Scientist: The target is a phage protein from Idiomarina, possibly one domain of it: MDLLSAIEDRLGQIQVSGKALFKRIDQAVDASTILDATQVRADGAFVVPIEDGAQSNERTTGRYSQLIRERFGVLIACRSVNDALGSTVNRRLAEMKRAVRSAIAGYEPGEPYESIVFEQGQLFEFRKGGVLWIDEFSVEYIYEGQS

The starting minibinder is: SLSPESREAFERLRREFEELKRRGASREEYRRLRAEVLEAIRRAMRENEGDTDAPFSEFGELMEELLDQ

The predicted pose of the binder on its target:
């Protein structure tokens, strides 16, 4: 199973009081689809790829190996219910952020990946009907080539 | 509560919004102000680690009014 699909499955398993926390779980392969939405209509989470980076291999002998860091985001949509963009939305958003971080930070998606690390979160956008927040994560693995 | 810098930013952005309303500003001018408010909220939330109620409620109200334009 690829990384983003594993994250998506993990997010779909999040429950609060026996109910799924998010009604929509998607990979946002095309970020414009999410950015073009004019309103927040349901609580949702969208897995967004961000970047891959590599660090130089300093070994002088032996097999080639390189540390790869993949970065992805979980874009959280929090619907505004009976409250504009006030304290109730912020409280619900805080609950969603905690749930996402609890589910994803430290999660091991399987070989070759190490445990996922939470990097940062920030407010992404306000929309009619709600707010978008993005939590950014990273995961590392060692790529080994043939010598 | 907001830091002095964030309080000043909020009051400046609120004043800008009232000016835009007074003169009947364009959609682009409102969009630009929404972006400024968004960045100010982000900054205030970073400064108020762990207590985001004040920045969210105060800037959120301004943002809601902006989204109605």
């Amino acid at each position: 199973m690829d990384l983003l699909s594993a994250i998506e499955d993990r997010l779909g398993q999040i429950q609060v009081s026996g109910k799924a926390l998010f009604k929509r779980i998607d990979q946002a392969v095309d970020a414009s689809t999410i950015l073009d939405a004019t309103q927040v209509r349901a609580d949702g989470a969208f897995v967004v790829p961000i970047e891959d980076g590599a660090q130089s291999n300093e070994r002088t002998t032996g097999r080639y190996s390189q540390l790869i860091r993949e970065r992805f985001g979980v874009l959280i949509a929090c619907r505004s219910v009976n409250d504009a963009l006030g304290s109730t939305v912020n409280r619900r958003l805080a609950e969603m952020k905690r749930a996402v971080r609890s589910a994803i930070a430290g999660y091991e998606p399987g070989e070759p990946y190490e445990s996922i690390v939470f990097e940062q979160g920030q407010l992404f956008e306000f929309r009619k009907g709600g707010v978008l927040w993005i939590d950014e994560f990273s995961v590392e693995y060692i790529y080994e080539g043939q010598s | 509560s907001l830091s002095p810098e964030s309080r000043e930013a909020f009051e400046r952005l609120r004043r800008e919004f009232e000016e835009l309303k007074r003169r009947g500003a364009s959609r682009e001018e409102y969009r630009r102000l929404r972006a400024e408010v968004l960045e100010a909220i982000r900054r205030a939330m970073r400064e108020n680690e762990g207590d985001t109620d004040a920045p969210f409620s105060e800037f959120g109200e301004l943002m809601e009014e902006l989204l109605d334009q």

Colleague: Every structure and change in binding discussed here is predicted rather than measured.

Scientist: Might the R42K+T52E variant be expected to bind more poorly than our template, the starting design?

Colleague: Yes, poorer binding is expected. The binder's Arg42, on helix 2, hydrogen-bonds to the backbone of target Leu123 and Phe124, while Thr52, on helix 3, bonds to target Asn90. Lysine may not reproduce arginine's spread of hydrogen bonds, but the variant has no reliable pose to confirm that.

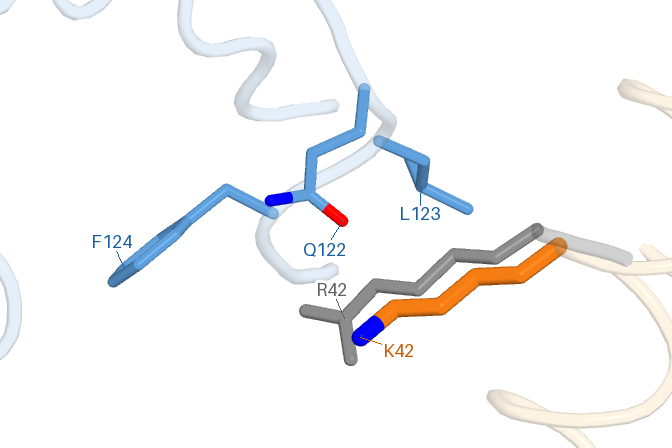
R42K, with the old side chain gray, the new one orange, and target Gln122, Leu123 and Phe124 blue. Each close-up shows one of several predicted models, with close polar atoms joined by dashes; the description keeps to bonds found in a majority of the models.

Scientist: Would R42E+D53V+S57D hurt how the binder sticks?

Colleague: Yes, it's predicted to hurt badly. Glutamate cannot donate Arg42's hydrogen bonds, and valine cannot keep Asp53's bond to target Asn90. Either loss could matter, whereas Ser57 only grazes target Leu85.

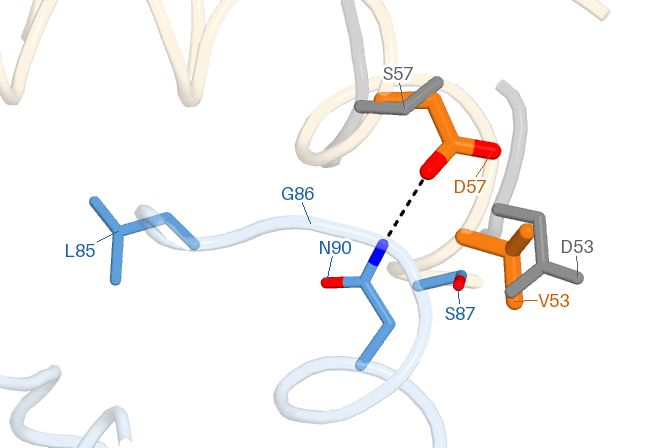
S57D and D53V beside target Leu85, Gly86, Ser87 and Asn90.

Scientist: Is binding lower or higher after L38K+M45A+E64Q?

Colleague: Lower, by prediction. The template's Leu38 lies along the target strand from Leu123 to Phe126, Met45 meets target Leu123 and Trp133, and Glu64 touches target Ala84. Adding charge and removing bulk probably suit this largely nonpolar surface poorly.

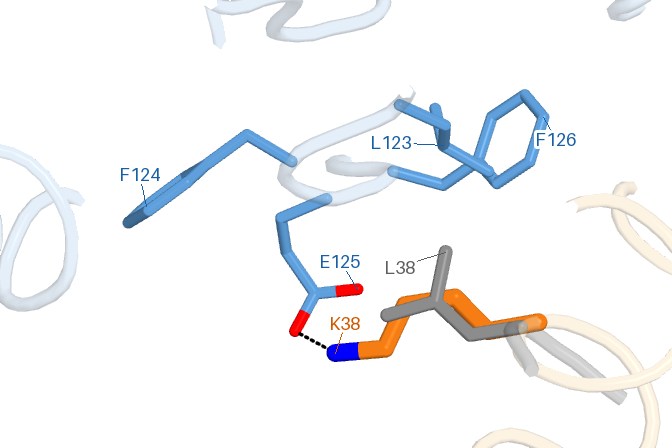
L38K beside the target strand from Leu123 to Phe126.

Scientist: Does R42K+M63L+E64L strengthen or weaken the complex?

Colleague: It should weaken it greatly. Arg42's backbone bonds are again at risk, along with Met63's contact with target Phe126 and Glu64's with target Ala84. With no dependable pose, I cannot divide the blame.

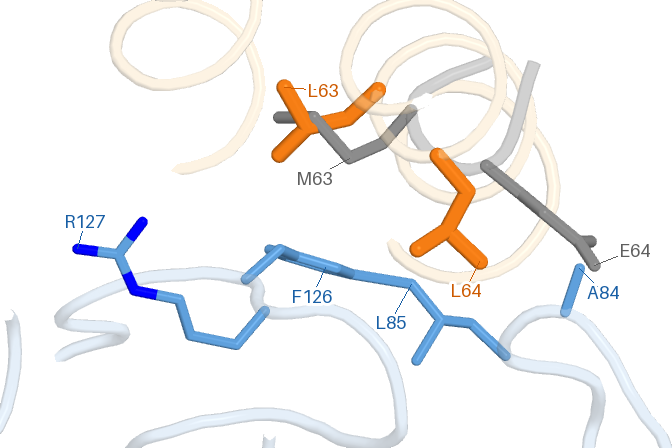
E64L and M63L near target Ala84, Leu85, Phe126 and Arg127.

Scientist: Is it correct to say that R42I+E64Q outperforms the template?

Colleague: No, it is predicted to underperform by far. Isoleucine's side chain cannot hydrogen-bond to the target strand as Arg42 does. That seems the likelier cause, since glutamine keeps Glu64's size, though neither substitution is tested alone.

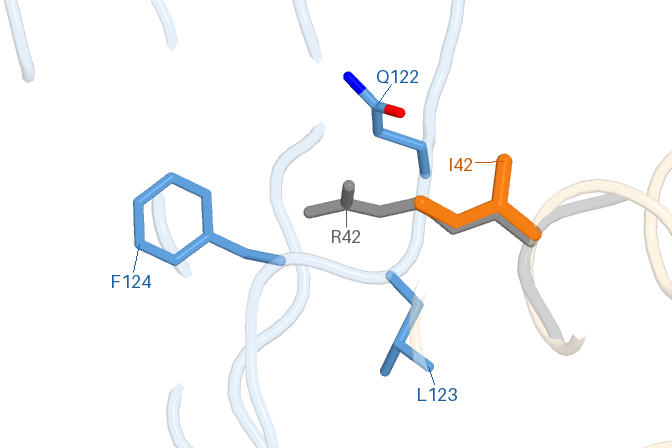
R42I near target Gln122, Leu123 and Phe124, with the variant laid onto the template's pose.

Scientist: Does L38I+I41Q+L67I bring about stronger binding?

Colleague: No, predicted binding weakens sharply. The binder's Leu38, Ile41 and Leu67 all rest against target Phe126, and the first two also meet Leu123. Polar glutamine may disrupt this oily cluster, and the isoleucines change its shape too.

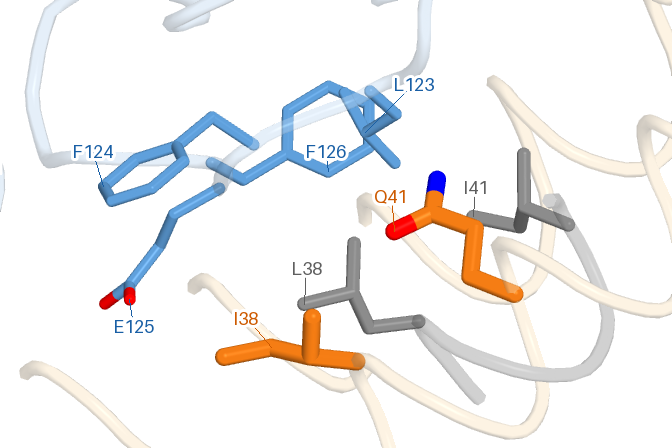
L38I and I41Q beside target Leu123 through Phe126.

Scientist: Might M45W+M63G be expected to bind more poorly?

Colleague: Yes, much poorer binding is expected. Tryptophan may be too bulky for Met45's place against target Leu123 and Trp133. Glycine removes Met63's side chain from target Phe126 and could loosen helix 3.

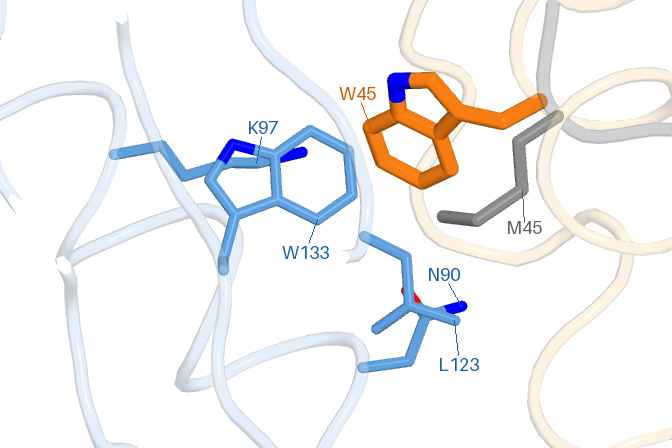
M45W among target Asn90, Lys97, Leu123 and Trp133.

Scientist: Would L38V+F56T+E64F hurt binding?

Colleague: Yes, it's predicted to hurt considerably. The binder's Phe56 nestles among target Val89, Asn90, Leu93, Phe126 and Val131, a space threonine probably cannot fill. Valine also shortens Leu38's reach, and phenylalanine adds bulk near target Ala84, but no trustworthy pose separates these effects.

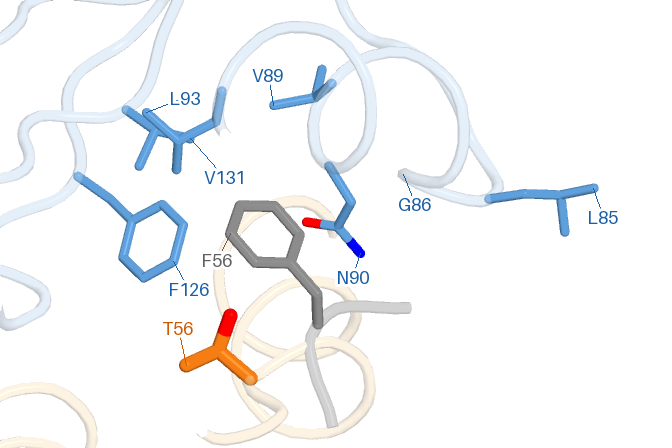
F56T among target residues including Val89, Asn90, Leu93, Phe126 and Val131.

Scientist: Is binding lower or higher after D53Y+M63W+D68S?

Colleague: Far lower, as modelled. Serine gives up Asp68's salt bridge to target Lys128. Large rings replace Asp53, which bonds to target Asn90, and Met63, which touches target Phe126, so crowding may contribute.

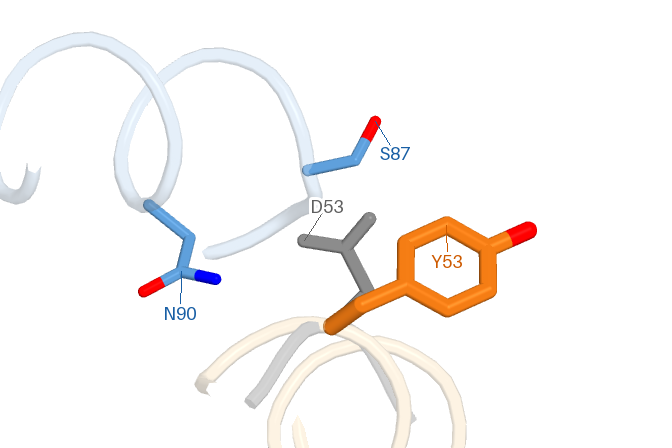
D53Y near target Ser87 and Asn90, with the variant laid onto the template's pose.

Scientist: Does I41M+E61D+L67A strengthen or weaken the complex?

Colleague: It is predicted to strengthen it greatly, and this variant becomes the template. Met41 keeps Ile41's contact with target Leu123 but leaves Phe126. Ala67 touches target Arg127, whereas Leu67 meets Phe126. Position 61 has no steady contact either way.

Scientist: What happens around target Phe126?

Colleague: It also loses the binder's Phe56, but gains Arg34 and Val37 from helix 2, while binder Thr52 now meets target Trp133. Flexible methionine and small alanine may let the helices settle more favorably, though the credit belongs to the set.

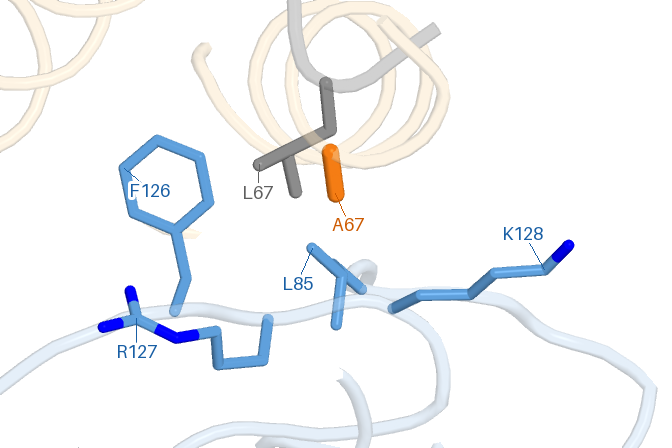
L67A near target Leu85, Phe126, Arg127 and Lys128.

Scientist: Is it correct to say that L66V+A67E outperforms this new template?

Colleague: No, it should fall far short. Glu67 trades alanine's contact with target Arg127 for a hydrogen bond to the Lys128 backbone, and Val66 loses leucine's light touch on target Phe126. Binder Arg34 and Val37 also stop packing against Phe126, although Arg34 bonds to its backbone. The new bonds apparently do not repay the lost packing.

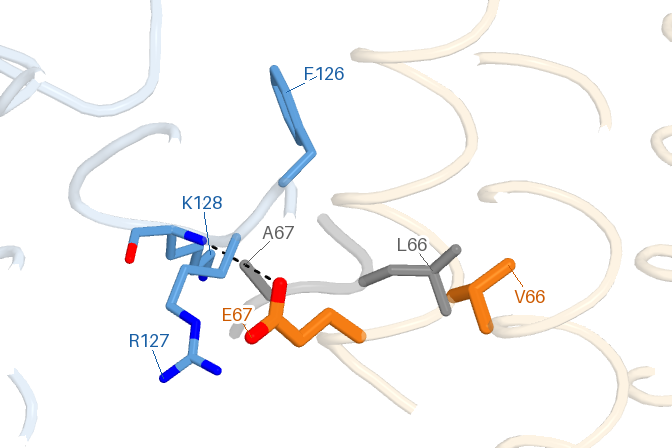
A67E and L66V beside target Phe126, Arg127 and Lys128.

Scientist: Does L38W+M63I bring about stronger binding?

Colleague: No, computed binding is much weaker, and no convincing pose emerges. Tryptophan may overfill Leu38's place along the target strand, while branched isoleucine may not follow Met63's path between target Leu85 and Phe126.

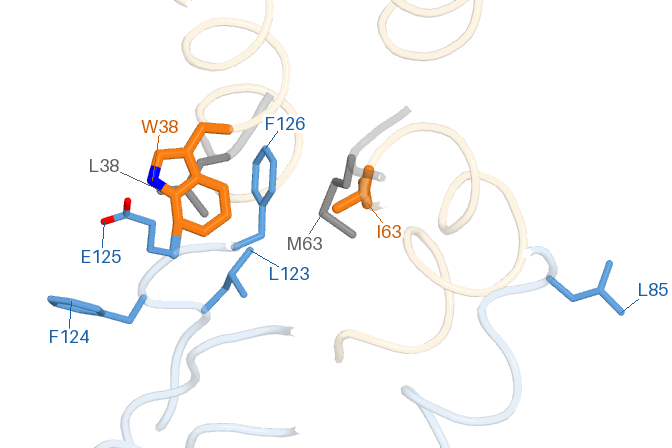
L38W and M63I near target Leu85 and Leu123 through Phe126.

Scientist: Might R34D+L38V+E64T be expected to bind more poorly?

Colleague: Yes, far poorer binding is expected. Asp34 exchanges arginine's contact with target Phe126 for a salt bridge to Arg127, and binder Asp68 pairs with target Lys128. However, Val38 only skims the strand that leucine covers, Thr64 loses target Ala84 and Leu85, and binder Phe56 leaves target Leu93. Packing again seems to outweigh polar gains.

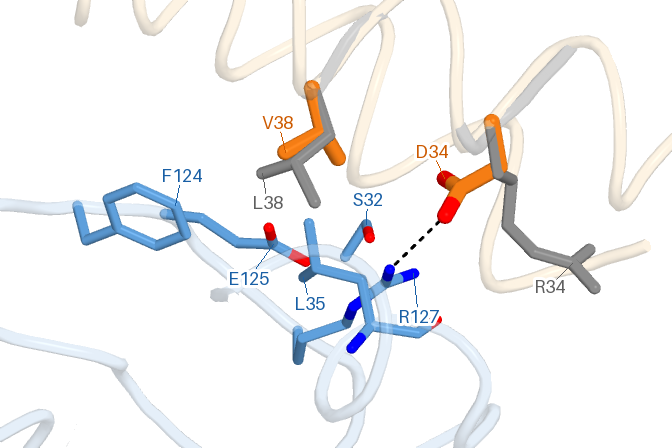
L38V and R34D near target Phe124, Glu125 and Arg127, with the old binder laid onto the new pose.

Scientist: Would L38I+D53E hurt how the binder sticks?

Colleague: No, it should help, actually, and this variant becomes the template. Ile38 keeps target Leu123, Glu125 and Phe126 but drops Phe124, and Glu53 merely brushes target Asn90, where aspartate makes a hydrogen bond.

Elsewhere, binder Glu64 gains a bond to the backbone of target Leu85, Ala67 reaches target Lys128, and Arg42 meets target Gln122. Yet Arg42 loses its bond to target Phe124, and Met45 leaves target Leu123. These mixed changes don't clearly explain the gain.

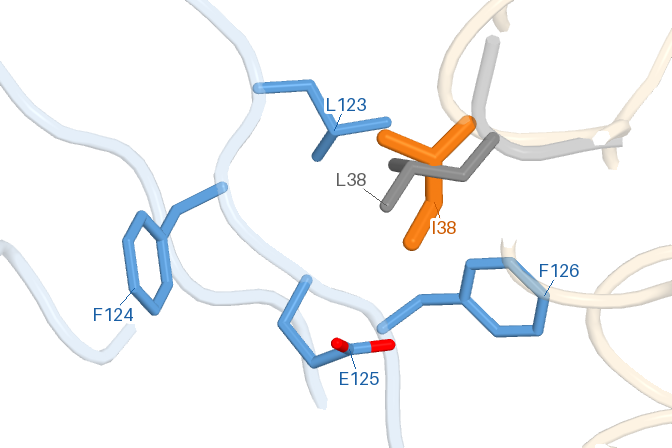
L38I beside target Leu123, Phe124, Glu125 and Phe126.

Scientist: Is binding lower or higher after F56W+E64L?

Colleague: Much lower, by prediction. Trp56 bonds to the backbone of target Gly86 and reaches Val131, but lacks phenylalanine's contact with Leu93. Leu64 gives up glutamate's hold on target Ala84 and Leu85, backbone bond included. Binder Asp68 also loses its salt bridge to target Lys128, suggesting that helix 3 sits less well.

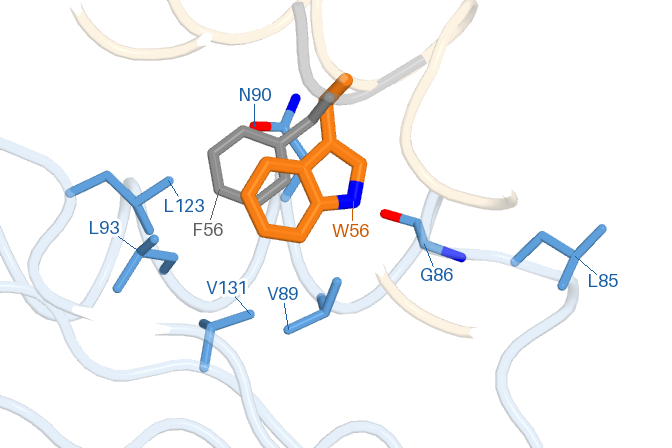
F56W among target residues including Gly86, Val89, Asn90, Leu93 and Val131.

Scientist: Does E53Y+F56G+E64D strengthen or weaken the complex?

Colleague: It should weaken it substantially, and the modelled binder shifts. Gly56 keeps none of phenylalanine's contacts. Tyr53 lies against target Val89, Phe126 and Val131 and bonds to the Arg127 backbone, while Asp64 leaves target Ala84 and Leu85 for Arg127 and Lys128. The new ring apparently cannot compensate in this altered pose.

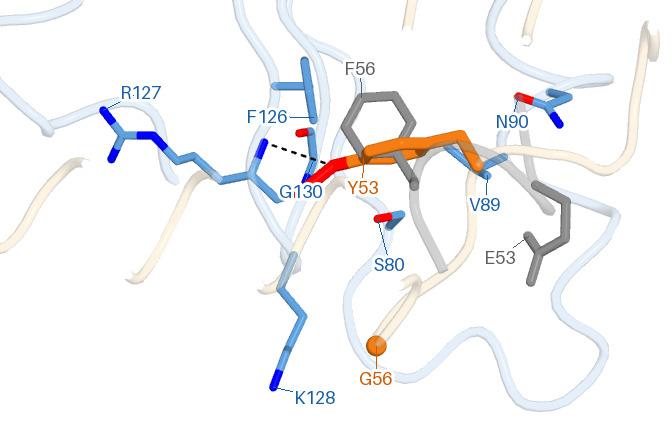
E53Y and F56G near target Val89, Asn90, Phe126 and Arg127, with the old binder laid onto the new pose.

Scientist: Which design comes out best overall?

Colleague: The one carrying L38I+I41M+D53E+E61D+L67A, which has a confidently modelled interface and is predicted to bind far better than the start: SLSPESREAFERLRREFEELKRRGASREEYRRLRAEVIEAMRRAMRENEGDTEAPFSEFGDLMEELADQ

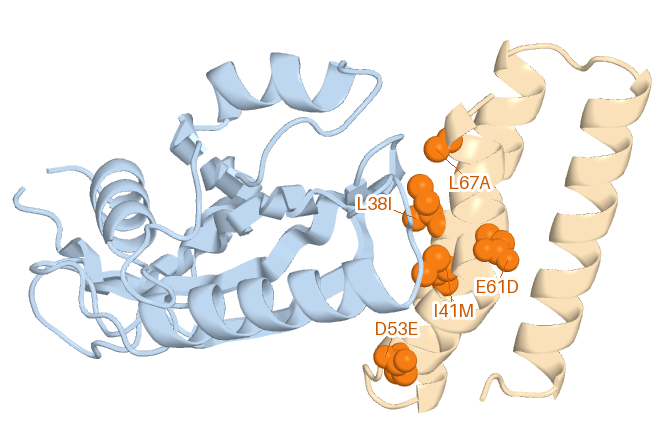
The final complex, with the target pale blue, the binder pale orange and the substituted side chains as orange spheres.

Scientist: So what does this target want from a binder?

Colleague: The predictions favor close, mostly nonpolar packing around its Leu123, Phe126 and Trp133. Binder helix 2 supplies Arg34, Val37, isoleucine or leucine at 38, and methionines at 41 and 45, with Arg42 hydrogen-bonding to the target strand's backbone.

On helix 3, they favor Phe56 against target Val89 and Leu93, Met63 and Leu66 against target Phe126, and a small alanine at 67. Polar links come from Thr52 to target Asn90, Glu64 to the target's Leu85 backbone, and Asp68 to target Lys128.

Because the substitutions come in groups, each preference is an inference. Still, the predictions argue against replacing Arg42, Phe56, Met63 or Glu64, crowding the interface with tryptophan, or sacrificing packing for an extra salt bridge or hydrogen bond.